Q: What surface does this minibinder cover on Peptidase M15 from Prevotella ruminicola?
Target: MWLEVLRKRYNERYGHAEPVVINSGYRSPQLNRKVGGEPTSNHLTGCAADIRVYGKEQLLRYATILLDYADETHQDFDELLMEKNRHNKPWLHFAVRPQGNRRKTDFMVV
Starting binder: MKFSEEEIFKRLLEIFDDAVDFLFENAKGNLSSEEIAEAFGKKLFELLENSELSNYLSKEEIKEIAEYYAKEAEKVFKYILR

A: It covers a target helix running from K56 to D71 and the neighbouring strands, which carry M82, K84 and F107. The binder meets them mainly with its helices 1 and 4. All structures and binding outcomes here are computed, and none has been checked by experiment.

Q: Does F16G+F77Y make the binder bind the target better?

A: No, predicted binding stays about the same. Glycine at 16, in helix 1, gives up the ring's contact with target K56 and E57, while tyrosine at 77, in helix 4, meets target F107 as phenylalanine did. The ring at 16 seems dispensable. The starting design remains the incumbent, the best so far, on which each mutant is built.

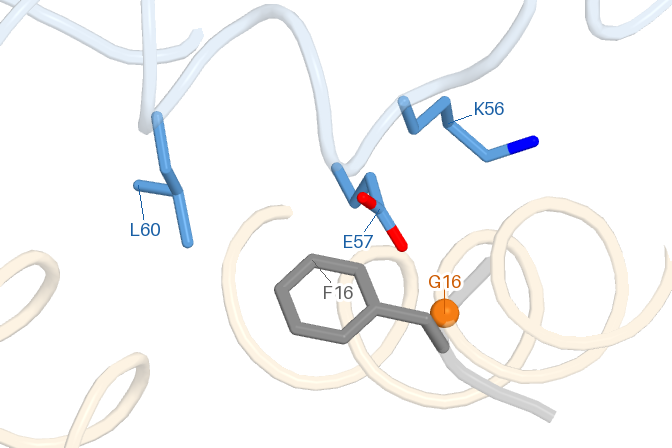
F16G beside target K56, E57 and L60, with the old side chain gray, the new one orange and target residues blue. The close-ups each come from a single predicted structure, whose polar contacts are dashed; the text goes by what most predictions agree on, which may be fewer bonds.

Q: Is the E72L mutant a poorer binder than the incumbent?

A: No, it is predicted to be far better, and it becomes the incumbent. The helix 4 glutamate lay against target L60 and hydrogen-bonded to T64. Leucine gives up that bond but rests on L60, R61 and T64, and binder L23 and F40 now reach L60 too. Replacing a charge with hydrocarbon probably lets a nonpolar cluster close around L60.

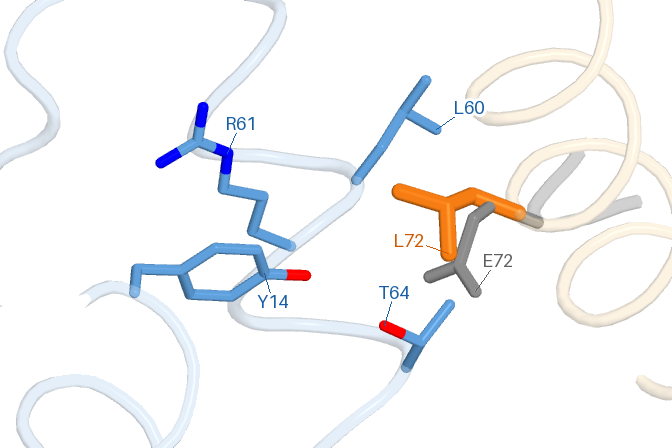
E72L with target L60, R61 and T64.

Q: Does L23S+L72D make the association less stable?

A: Yes, much less stable in the prediction. Serine at 23, in helix 1, loses target L60 and F107, and aspartate at 72 leaves L60 and only grazes Y14, R61 and T64. Both swaps put short polar groups into the nonpolar cluster, so either could be responsible.

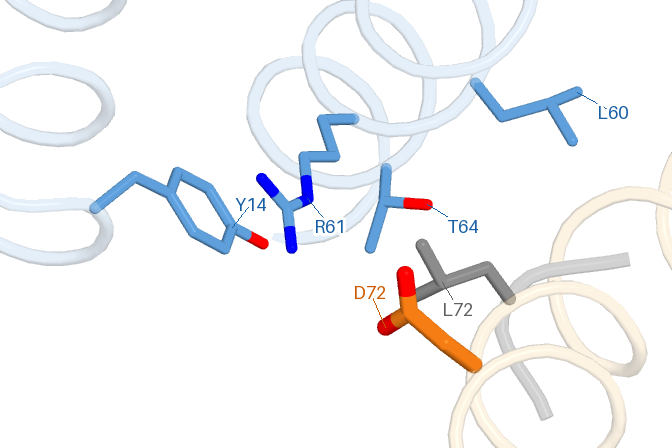
L72D with target Y14, L60, R61 and T64.

Q: How does F24W+E49M+L72P look for binding?

A: Poor; predicted binding deteriorates sharply. Tryptophan at 24, in helix 1, keeps the phenylalanine's partners, including target M82, K84 and F107, and adds a hydrogen bond to the M108 backbone. Position 49, in helix 2, stays clear of the target. Proline at 72 hardly reaches target L60 and T64 and may distort helix 4, making it the likeliest cause, though it is not isolated.

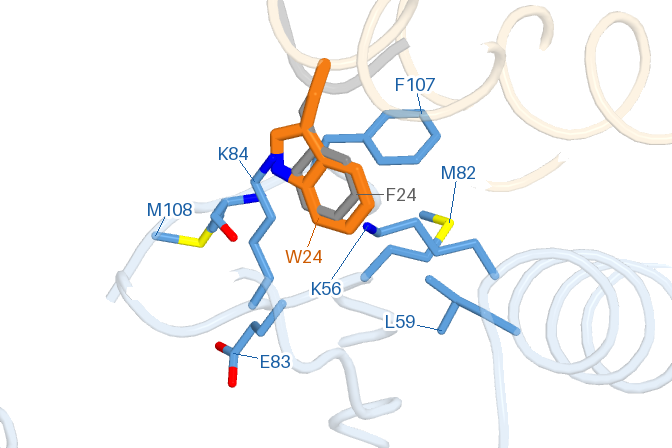
F24W among target K56, M82, K84, F107 and M108.

Q: Does E6K+V76I retain, exceed or fall short of the incumbent's binding?

A: It exceeds it in the model, and both swaps carry forward. Valine at 76, in helix 4, touched only target F107; isoleucine also reaches L60, A63 and T64. Its extra carbon plausibly fills a gap between the target's helix and strand. Position 6, in helix 1, has no lasting contact before or after, but a contribution from its charge cannot be excluded.

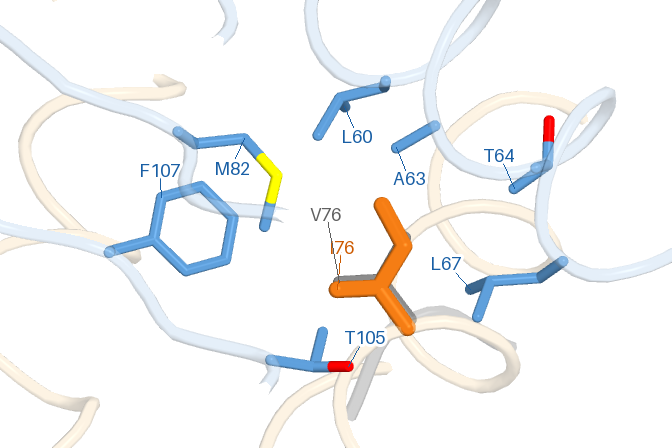
V76I with target L60, A63, T64 and F107.

Q: Does I76F improve binding?

A: No, it is predicted to bind far worse. Isoleucine fitted among target L60, A63, T64 and F107, whereas the phenylalanine mutant has no reliable placement on the target, so its contacts cannot be read. A rigid ring may be too bulky here.

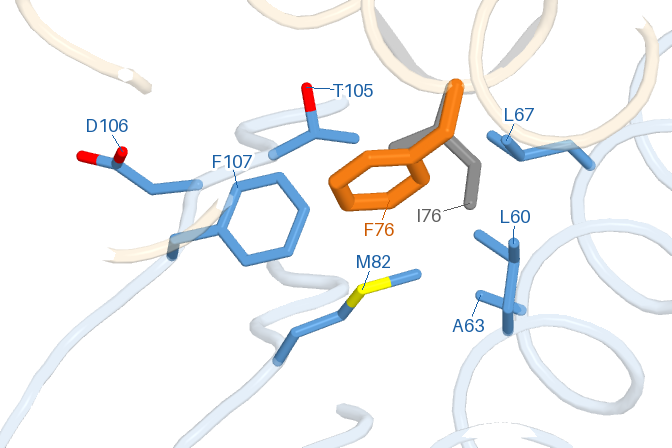
I76F with target L60, A63, M82 and F107.

Q: Is F9R+L13K+E46K a poorer binder than the incumbent?

A: No, the prediction makes it a better one, and it takes over with all three swaps. In helix 1, leucine at 13 only brushed target Y54, while lysine lies against Y54 and G55. Arginine at 9 gains a faint touch on Y54, and position 46, in helix 2, stays out of contact. Added positive charge may suit the region around target E57, but no swap can claim the gain alone.

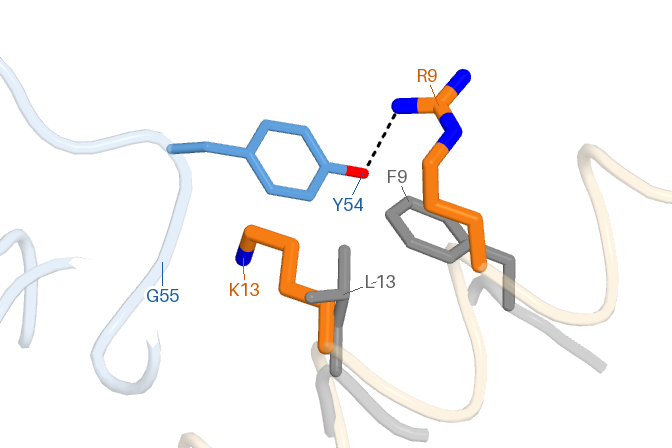
L13K and F9R beside target Y54 and G55.

Q: Does F24Y+Y68L make the association less stable?

A: Yes, the modelled association is less stable. Tyrosine at 24 keeps most of the phenylalanine's contacts and hydrogen-bonds to the backbone of target M82. Binder Y68, in helix 4, leaned on target Y14 and hydrogen-bonded to it; leucine does neither. That loss looks the more likely cause.

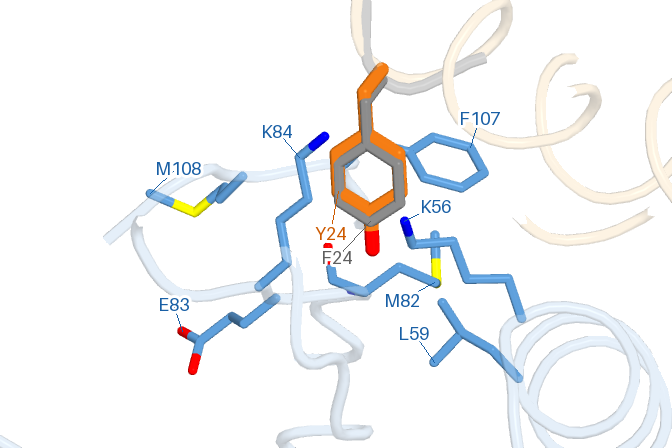
F24Y among target K56, L59, M82, K84 and F107.

Q: How does K28N look for binding?

A: Unremarkable, with predicted binding unchanged, so the incumbent stays. This loop lysine paired with target D106 in the starting design but has no persistent contact in the incumbent. Asparagine merely skims D106, so little is lost or gained.

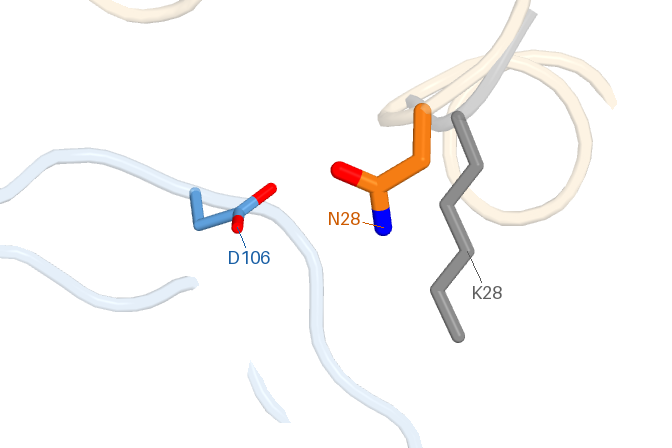
K28N near target D106.

Q: Does K13Q+F24Y+A27G retain, exceed or fall short of the incumbent's binding?

A: It is predicted to retain it, and nothing carries forward. Glutamine at 13 keeps target G55 but loses Y54, and glycine at 27, in helix 1, drops a light touch on D106 and F107. Tyrosine at 24 again bonds to the target's M82 backbone, though it leaves K56, L59 and E83. Its apparent tolerance here strengthens the suspicion that Y68L caused the earlier decline.

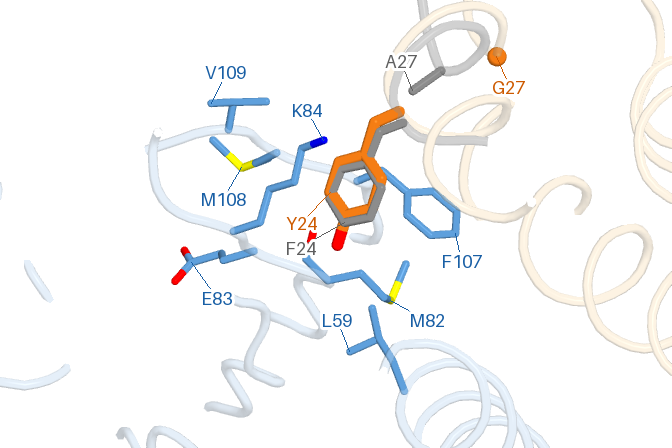
F24Y and A27G with target M82, K84, F107 and M108.

Q: Does D21E+L72M make the binder bind better?

A: No, computed binding is about the same, and neither swap is kept. Glutamate at 21, in helix 1, preserves the salt bridges to target K56 and K84 but loses the hydrogen bond to N88. Methionine at 72 covers target L60 and T64 as leucine did, and adds R61. Each swap conserves what seems to matter: negative charge at 21, a nonpolar chain at 72.

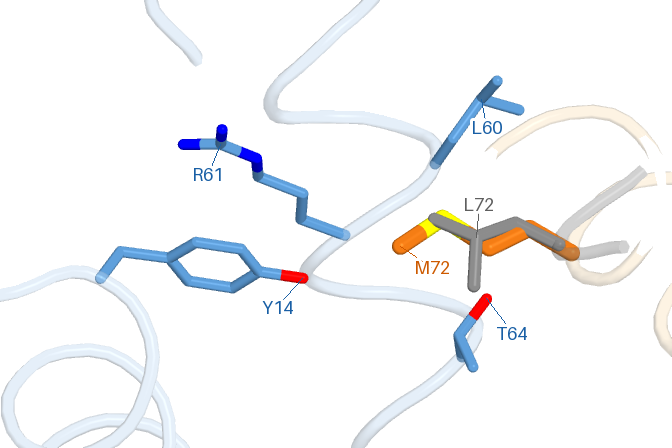
L72M with target L60, R61 and T64.

Q: Is F16M a poorer binder than the incumbent?

A: No, it is predicted to be equivalent, and it is not adopted. Methionine lies against target E57 just as phenylalanine did. Nearby, binder R9 gains a salt bridge to E57 while binder K13 leaves Y54 and G55. Together with the earlier glycine, this suggests position 16 is permissive.

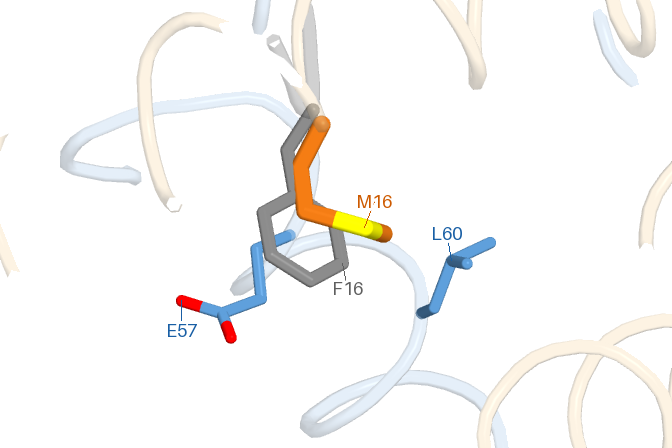
F16M beside target E57 and L60.

Q: Does Y68I+I80Y make the association less stable?

A: Yes, predicted stability falls a long way. Isoleucine at 68 loses target Y14, as leucine did. At 80, in helix 4, isoleucine lay across target T105, D106 and F107, but tyrosine keeps only T105, and binder Y79 slips off that residue. The drop is larger than in the Y68L mutant, hinting that the ring at 80 also fits badly.

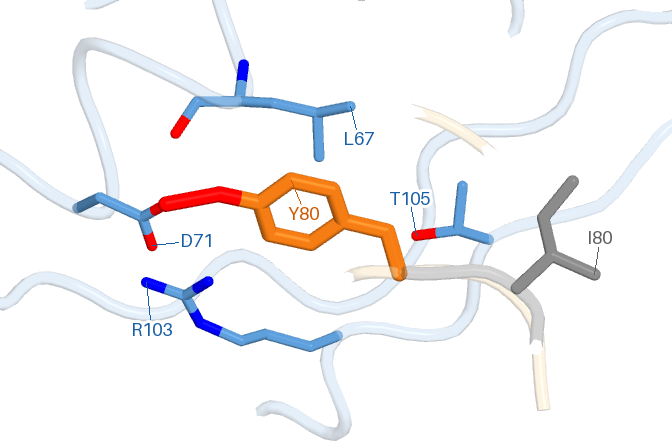
I80Y with target L67, D71, R103 and T105, the old binder laid onto the new pose.

Q: How does K13D+L23V look for binding?

A: Poor, with weaker predicted binding. Aspartate at 13 loses target Y54 and G55 and sits near E57, where like charges should repel. The shorter valine at 23 keeps target F107 but misses L60, and binder L72 also loses L60. Repulsion, looser packing or both could account for it.

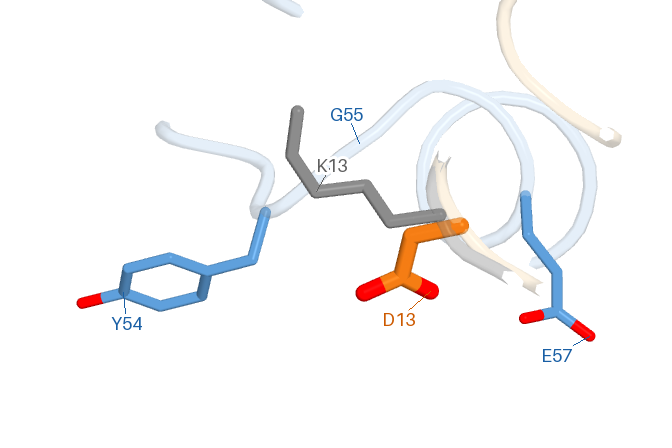
K13D with target Y54, G55 and E57.

Q: Does F24I+L72Y+I76Y retain, exceed or fall short of the incumbent's binding?

A: It falls far short in the prediction. Isoleucine at 24 keeps only target F107 from the ring's broad footprint. Tyrosine at 72 keeps only T64, and tyrosine at 76 shifts toward target L67, L80 and M82. Both leave L60, as do binder L23 and F40. The cluster seems to come apart, though the blame cannot be divided among the swaps.

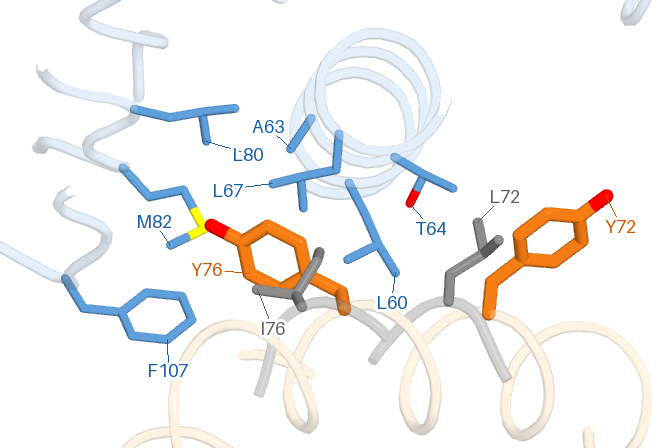
I76Y and L72Y with target L60, A63, T64, M82 and F107.

Q: Does R9E+F40L improve binding?

A: No, predicted binding is far worse. Phenylalanine at 40 reached from helix 2 to target L60, and leucine does not. Glutamate at 9 loses the faint touch on target Y54, while binder K13 leaves Y54 and G55 and binder V20 leaves L60. Thinner cover over L60 and an acid in the vicinity of target E57 are both plausible causes.

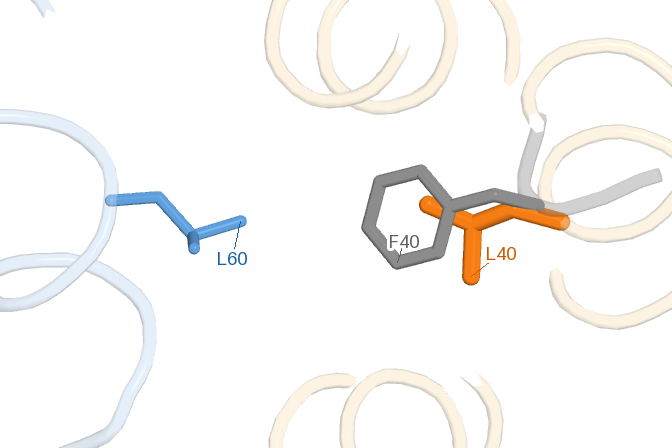
F40L beside target L60.

Q: Which design comes out best overall?

A: The incumbent carrying E6K+F9R+L13K+E46K+E72L+V76I. It is predicted to bind far better than the starting design, and its modelled interface is confident.
Final binder: MKFSEKEIRKRLKEIFDDAVDFLFENAKGNLSSEEIAEAFGKKLFKLLENSELSNYLSKEEIKEIAEYYAKLAEKIFKYILR

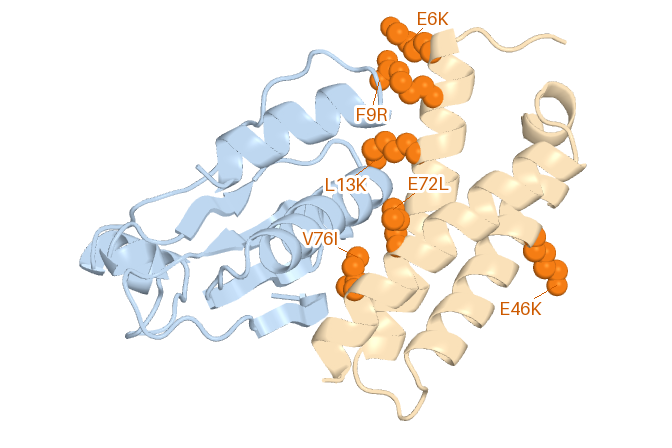
The final complex, with the target pale blue, the binder pale orange and side chains that differ from the start as orange spheres.

Q: What does this target want from a binder?

A: The predictions favor a snug nonpolar cluster around target L60 and F107. The clearest evidence is for leucine at binder position 72, where methionine also seems acceptable. Isoleucine at 76, leucine at 23, phenylalanine at 40 and isoleucine at 80 complete the favored packing, though their support comes mostly from combined swaps. Position 24 appears to need an aromatic ring against target M82, K84 and F107.

Around that core, the favored design has an acid at 21 facing target K56 and K84, tyrosine at 68 against target Y14, and basic residues at 9 and 13, although glutamine at 13 seems tolerated. Binder D17, Y69, K75 and Y79 also make polar contacts but are never varied. Positions 16 and 28 look forgiving.

The predictions argue against an acid or proline at 72 and rings at 76. Less certainly, they disfavor tyrosine at 72 or 80, smaller side chains at 23, 24 or 40, losing the tyrosine at 68, and acids at 9 or 13.